User: The target is phosphopantetheine adenylyltransferase from Bacillota: MPTAIFCGAFDPVTNGHMDLIERASKLFDQLYVFVAPNSEKHQVFTAERRLAWLEQACIPYKNVSCRIQKGLTVDAAKSVHAKYLIRGMRNSQDFEYELNMAAMNRSIDDSIETICLFTKPEHMFCSSSNVRELLRYHLDISAFVPDCVRMDLKGGYHENIE

The starting binder is a nanobody, numbered sequentially along its chain: EVQLVESGGGLVQPGGSLRLSCAASGFDFRYYRMSWVRQAPGKGLEWIGRINTAGKTDYNPSLKSLVTISRDNSKNTLYLQMNSLRAEDTATYYCARVPVYAIDTPTRASDYDYWGQGTTVTVSS

The two are predicted to dock like this:
Amino acid sequence: MPTAIFCGAFDPVTNGHMDLIERASKLFDQLYVFVAPNSEKHQVFTAERRLAWLEQACIPYKNVSCRIQKGLTVDAAKSVHAKYLIRGMRNSQDFEYELNMAAMNRSIDDSIETICLFTKPEHMFCSSSNVRELLRYHLDISAFVPDCVRMDLKGGYHENIE
Amino acid sequence: EVQLVESGGGLVQPGGSLRLSCAASGFDFRYYRMSWVRQAPGKGLEWIGRINTAGKTDYNPSLKSLVTISRDNSKNTLYLQMNSLRAEDTATYYCARVPVYAIDTPTRASDYDYWGQGTTVTVSS
Repeated sequence: MPTAIFCGAFDPVTNGHMDLIERASKLFDQLYVFVAPNSEKHQVFTAERRLAWLEQACIPYKNVSCRIQKGLTVDAAKSVHAKYLIRGMRNSQDFEYELNMAAMNRSIDDSIETICLFTKPEHMFCSSSNVRELLRYHLDISAFVPDCVRMDLKGGYHENIE
Repeated sequence: EVQLVESGGGLVQPGGSLRLSCAASGFDFRYYRMSWVRQAPGKGLEWIGRINTAGKTDYNPSLKSLVTISRDNSKNTLYLQMNSLRAEDTATYYCARVPVYAIDTPTRASDYDYWGQGTTVTVSS
């Protein structure tokens, strides 16, 4: 029975991520979404907050579980007995990056296969970086994020946003 | 400071039901997974179950048919519903906060970063 993982920072999770999660959830018996830990200095939001947003956004998908990633991506896959890594692909730059990452992951564990899903046209500009930029300028993010993110941040947040 | 305060314990007859509460303060309850754990007199800790931030639960298989865990994030409260209670369910019941980095199935007291003081349930005629 196939199990897959989908790894990322999700800082914050976007509607583009959720489209990929929904599509992957239909292809596998189990999908585990792994969130990057707090030790990354690049994240604006804490791992606990990012994990909670994903858990809420994934309520409709009964075969999806969310975890904090410990160690390498291949270690995350082993921890849940997954053979497949799901990645999104928006453009040719993503292709070159994902090809290199897939080769690196295979060199560590050759039993793990990377599957890339193309981003739908309507989500091409739906990136966490764009959402964070909108937040920096106090602009509306509603079109790009799940409601749980929008509602949590609309209600008077003061952390990590300049 | 993080505080967890259990309530709702007491004396109950065999076959009865009881609902325990755990009031959380000092942290944003919405972002933390939580667990219930019990300790019968003279015994070790027994994990009852865990609930994620969205309300999805995972239970000790031996207790799954007897317990239901729920949460109300607007009230910062965790709940444990117990049904068909038996004498062996006599224990102190604790709520505990799951650290963000915890492995999915914590089995040791050290796997939780904060504990309540517990509420005692006695099942007796």

Reply: All structures and binding effects here are computed predictions, not measurements.

User: Binder N52 packs against target E55, and binder D104 forms a salt bridge with target R67. Do N52R and D104K make a better or a worse binder?

Reply: A far worse binder is predicted, with no reliable binding pose. Lysine would put a positive charge beside target R67, and arginine may crowd target E55, but the two effects cannot be separated.

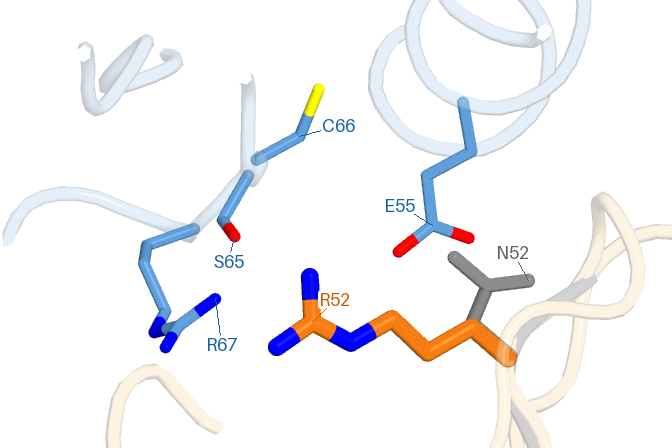
N52R overlaid on the parent pose near target E55, S65, C66 and R67, with the old side chain gray, the new one orange and target residues blue. These views use one predicted model apiece and draw its polar contacts as dashes; the text follows the consensus of the predictions, so the two can differ.

User: Binder K56 hydrogen-bonds to the backbone of target V64, while binder P99 has no steady contact. Tell me whether the K56R, P99N variant gains or loses affinity.

Reply: It gains a great deal of predicted affinity and becomes the parent sequence. R56 bonds to the target backbone at both Y61 and V64, probably because its guanidinium group can reach several carbonyls. Binder Y32 also meets target E48. N99 makes no lasting contact, though removing proline could help by relaxing CDR3.

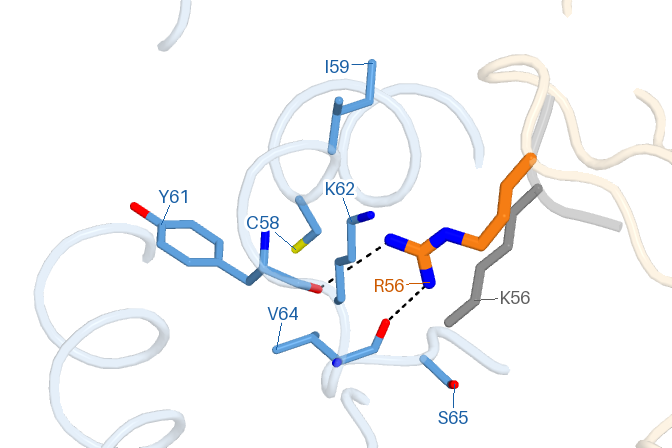
K56R beside target C58, Y61 and V64.

User: Binder A54 sits against target E55, Q56 and I59, and binder Y101 against target P37, I68 and K70. True or false: A54L with Y101E would boost affinity.

Reply: False; predicted affinity falls sharply, and no convincing complex emerges. Leucine may be too large beside the target helix, while glutamate gives up an aromatic packing surface.

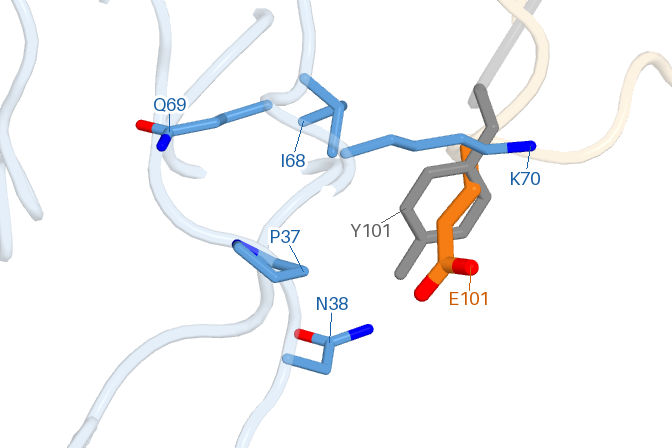
Y101E beside target P37, I68 and K70.

User: Binder N52 touches target E55, and binder Y101 lies on target P37, I68 and K70. Could you assess whether N52Y with Y101W makes a better or a worse binder?

Reply: A much worse one, as modelled. W101 keeps those three partners, but Y52 only grazes target E55. Binder A54 also loses that glutamate, and binder R56 loses both backbone bonds, suggesting that the added bulk displaces CDR2.

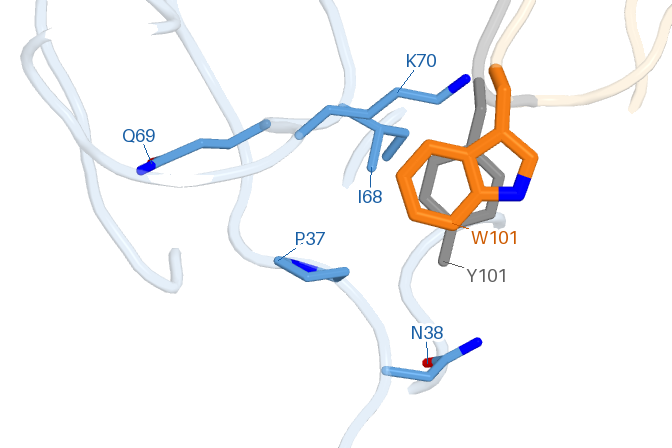
Y101W near target P37, I68 and K70.

User: Binder R30 pairs with target D152, binder T53 touches target A52 and hydrogen-bonds to E55, and binder R56 holds the target backbone at Y61 and V64. Does the R30H, T53H, R56V variant gain or lose affinity?

Reply: It loses heavily in the prediction, leaving no dependable pose. Disturbing three polar anchors at once is a plausible cause, though none can be singled out.

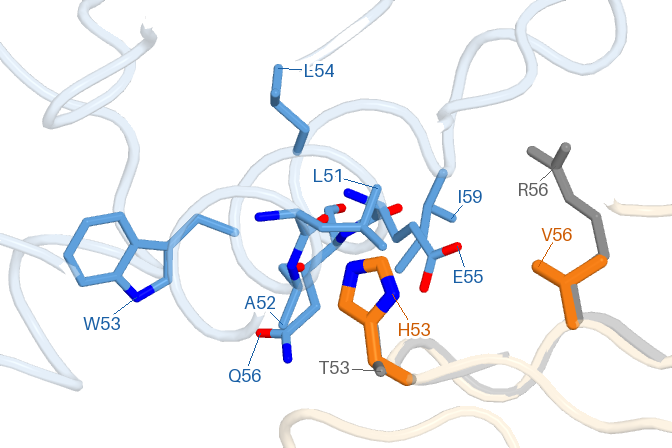
T53H and R56V overlaid on the parent pose near target A52, E55 and I59.

User: Neither D28 nor T105 of the binder steadily touches the target. True or false: D28T with T105P would raise affinity.

Reply: True, computed affinity goes up, and this becomes the parent sequence. Neither new residue makes a steady contact. However, binder R33 gains a salt bridge to target E55 and a bond to the C66 backbone, while binder D104 trades its salt bridge with target R67 for a hydrogen bond through its own backbone. The benefit seems indirect, perhaps through loop shape.

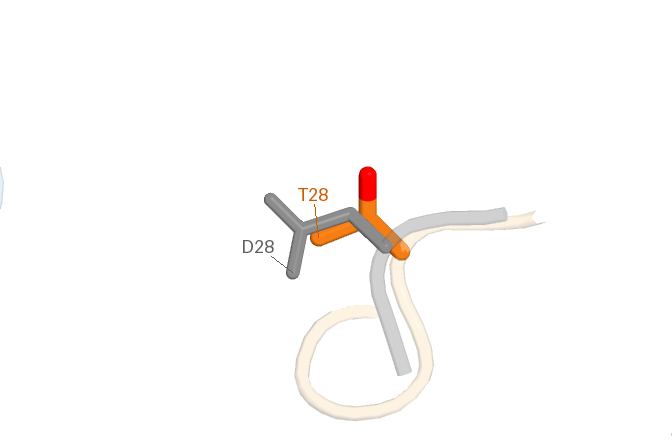
D28T, with no target residue close enough to draw.

User: Binder Y31 packs against target E48, R49 and A52 and hydrogen-bonds to R49 and D152. Binder Y101 contacts target P37, N38, I68 and K70, and binder D104 bonds to target R67. Do Y31W, Y101F and D104G make a better or a worse binder?

Reply: A better binder is predicted, and all three enter the parent sequence. W31 rests on target E48 and R49, F101 lies along target I68, Q69 and K70, and G104 has no stable partner. Binder I103 now reaches target F34. That hydrophobic packing may outweigh the costs: binder R33 loses its salt bridge and hydrogen bond, and both it and binder R50 sit near the positive target R67. No single substitution can take the credit.

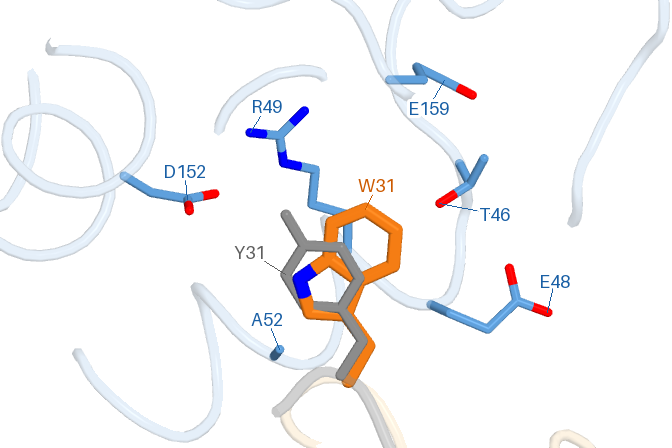
Y31W beside target E48, R49, A52 and D152.

User: Binder R30 pairs with target D152 near R49, and binder R33 lies near target R67. Binder I103 packs against target F34, R67 and S79, its backbone bonding to R67. Tell me whether R30K, R33Y and I103D together gain or lose affinity.

Reply: They lose substantial predicted affinity. K30 keeps the salt bridge, and Y33 contacts target L51 and E55. D103 leaves the isoleucine's site to pair with target K70, so lost hydrophobic packing is a likely contributor.

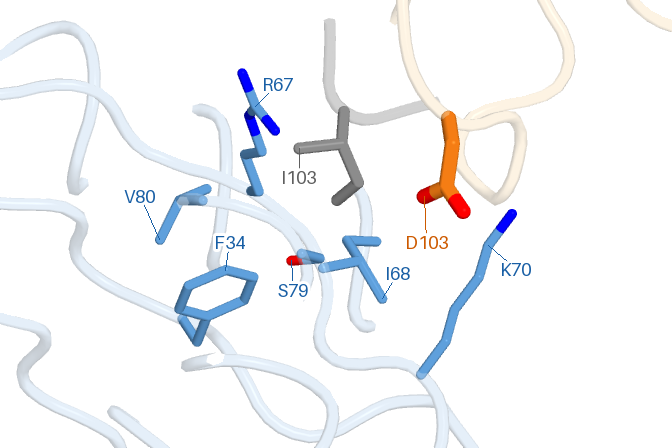
I103D among target F34, R67, K70 and S79.

User: Binder F101 covers target I68, Q69 and K70, and binder I103 covers target F34, R67 and S79. True or false: F101D with I103L would boost affinity.

Reply: False; modelled affinity drops steeply. Both new residues contact only target K70. Leucine preserves hydrophobicity, but its different branching, or the missing ring nearby, may unseat CDR3.

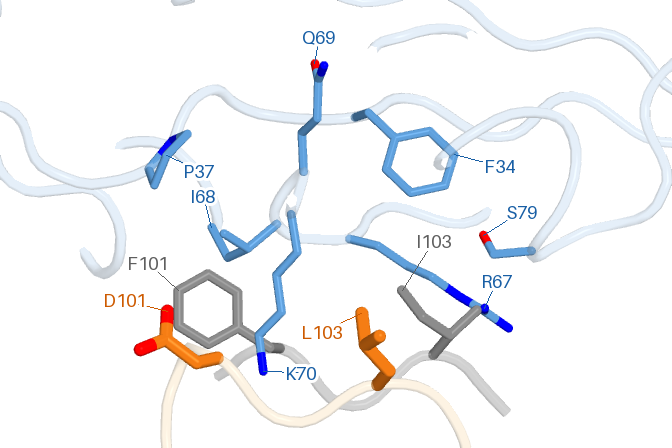
F101D and I103L near target F34, R67, I68 and K70.

User: Binder R56 bonds to the target backbone at C58, Y61 and V64. Binder F101 and I103 together cover target F34, R67 through K70, and S79. Is the binder better or worse with R56N, F101G and I103T?

Reply: Far worse, by prediction. N56 has no steady contact, G101 offers only a backbone bond to target K70, and T103 touches only target R67. Binder W31 also loses target E48. The smaller side chains probably cannot span the same gaps.

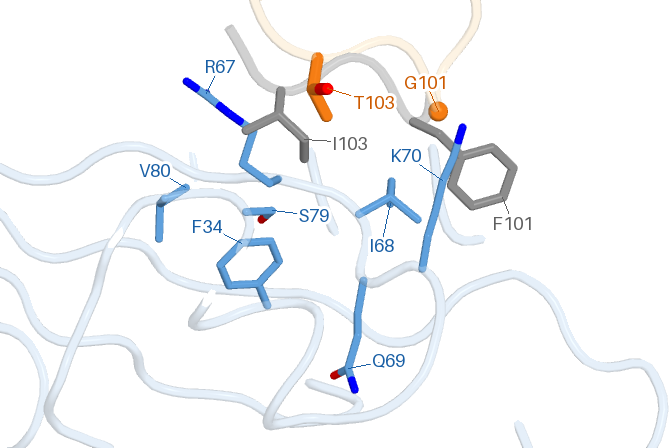
F101G and I103T near target F34, R67, I68 and K70.

User: Binder A54 nestles against target E55, Q56 and I59, while binder A102 just brushes target R67. Does the A54Y, A102W variant gain or lose affinity?

Reply: It is expected to lose a great deal, and its placement on the target is uncertain. Either large ring could demand more room than its alanine leaves.

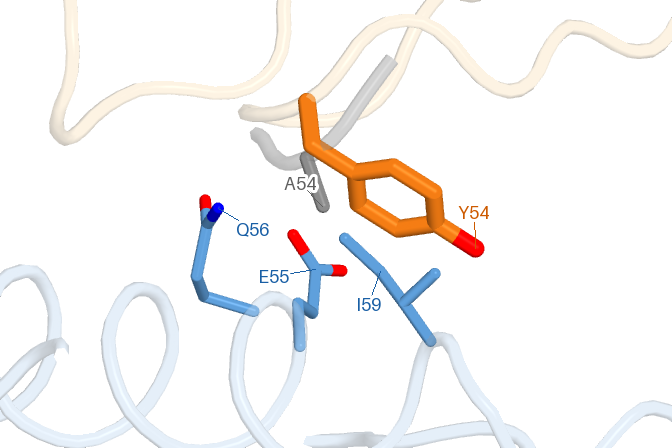
A54Y beside target E55, Q56 and I59.

User: Binder N52 meets target E55, and binder F101 meets target I68, Q69 and K70. True or false: N52D with F101W would strengthen binding.

Reply: False; predicted binding is much weaker. D52 places a negative charge against target E55, which probably repels it. W101 packs against target P37, I68 and K70, but binder I103 loses target F34 and S79, possibly because the larger ring shifts the loop.

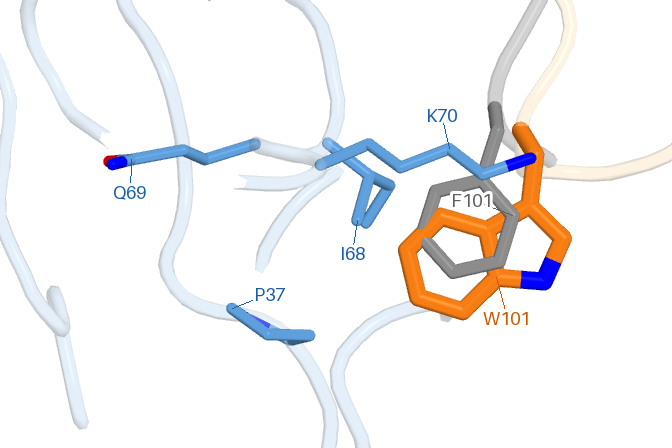
F101W beside target P37, I68, Q69 and K70.

User: Binder R33 sits near the like-charged target R67, and binder R56 bonds to target C58, Y61 and V64. Do R33F and R56S make a better or a worse binder?

Reply: A far worse binder in the prediction, with no settled pose. Any relief from repulsion seems insufficient, and serine is probably too short to replace arginine's bonds to the target backbone.

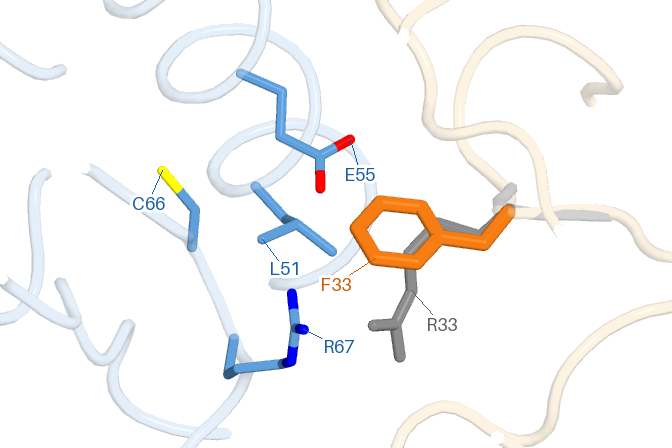
R33F overlaid on the parent pose near target L51, E55, C66 and R67.

User: Binder N52 rests on target E55, and binder R56 holds the target backbone at C58, Y61 and V64. Tell me whether N52H with R56W gains or loses affinity.

Reply: It loses much of its computed affinity and cannot be placed reliably. Histidine may fit poorly against the helix, and tryptophan lacks arginine's multiple hydrogen-bond donors.

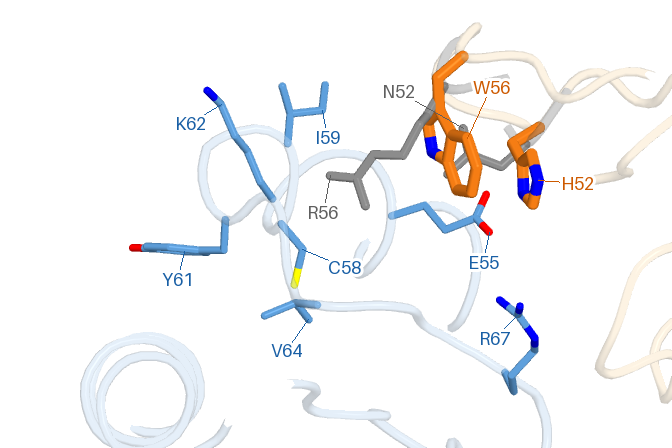
N52H and R56W near target E55, C58, Y61 and V64.

User: Binder W31 lies on target E48 and R49, binder R33 near target R67, and binder F101 on target I68 through K70. True or false: W31Y, R33T and F101N would boost affinity.

Reply: False; predicted affinity goes far down. Y31 keeps the packing and restores hydrogen bonds to target R49 and D152, but T33 scarcely reaches target E55, and N101 only skims target I68. Binder I103 loses target F34 and its bond to R67, and binder R56 loses target C58. Weakened CDR3 packing plausibly outweighs the recovered bonds.

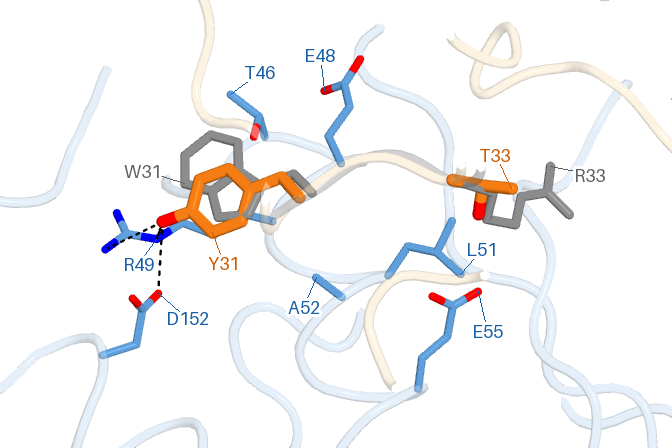
W31Y and R33T near target E48, R49, E55 and D152.

User: Binder A54 touches target E55, Q56 and I59, and binder R56 bonds to target C58, Y61 and V64. Could you assess whether A54R with R56F is better or worse?

Reply: Much worse as modelled, without a trustworthy pose. Arginine may overfill the alanine's space, and phenylalanine's side chain cannot donate hydrogen bonds.

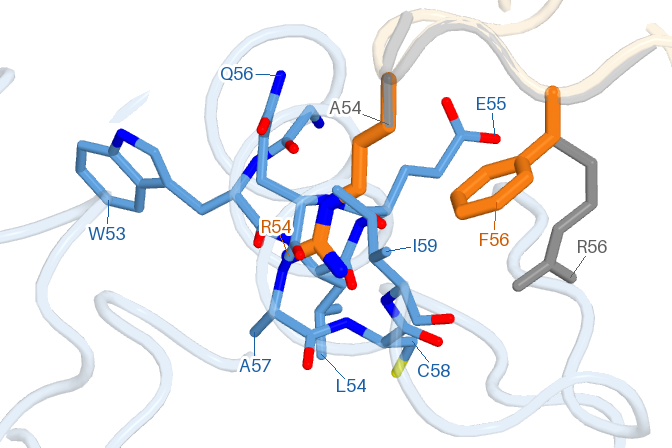
A54R and R56F overlaid on the parent pose near target E55, Q56, C58 and I59.

User: Binder R50 is near target R67, binder A54 touches target E55, Q56 and I59, and binder I103 touches target F34, R67 and S79. Does the R50W, A54L, I103M variant gain or lose affinity?

Reply: It suffers a large predicted loss. With no credible pose, contacts cannot explain why, though crowding at binder position 54 would fit every variant that enlarges it.

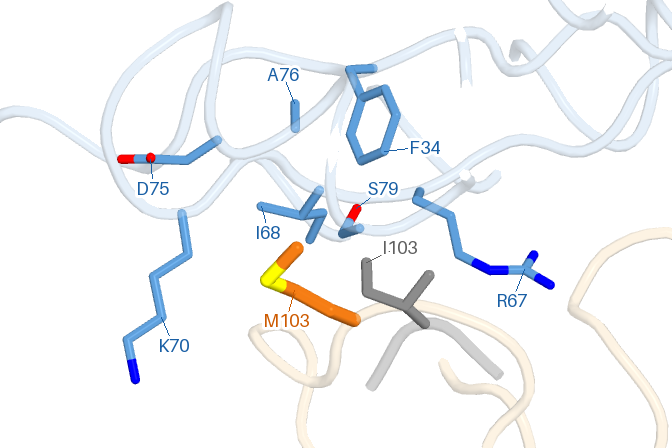
I103M overlaid on the parent pose near target F34, R67 and S79.

User: Which variant is best overall, and what does this target want from a binder?

Reply: The best carries D28T, Y31W, K56R, P99N, Y101F, D104G and T105P, and is predicted to bind far better than the start: EVQLVESGGGLVQPGGSLRLSCAASGFTFRWYRMSWVRQAPGKGLEWIGRINTAGRTDYNPSLKSLVTISRDNSKNTLYLQMNSLRAEDTATYYCARVNVFAIGPPTRASDYDYWGQGTTVTVSS

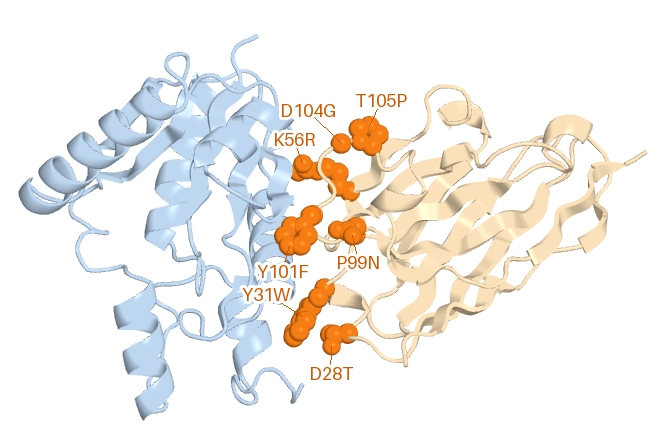
The whole complex, with the target pale blue, the binder pale orange and side chains that differ from the start as orange spheres.

Because every variant combines substitutions, preferences at single positions are inferences. In CDR1, the predictions favor a positive residue at 30 facing target D152, and aromatic rings at 31 and 32 against the target helix bearing E48 and R49.

In CDR2, they favor compact, neutral polar residues at 52 and 53 beside target E55, a small alanine at 54, and arginine at 56 to bond with the target backbone. In CDR3, they favor phenylalanine at 101 along target I68 through K70, and isoleucine at 103 against target F34, R67 and S79, possibly helped by loop residues that make no contact themselves.

They disfavor bulk at binder positions 52 and 54, negative charge at 52, giving up arginine at 56, and small, charged or oversized replacements for the ring at 101. They also weigh against replacing the binder's I103, even with another hydrophobic residue.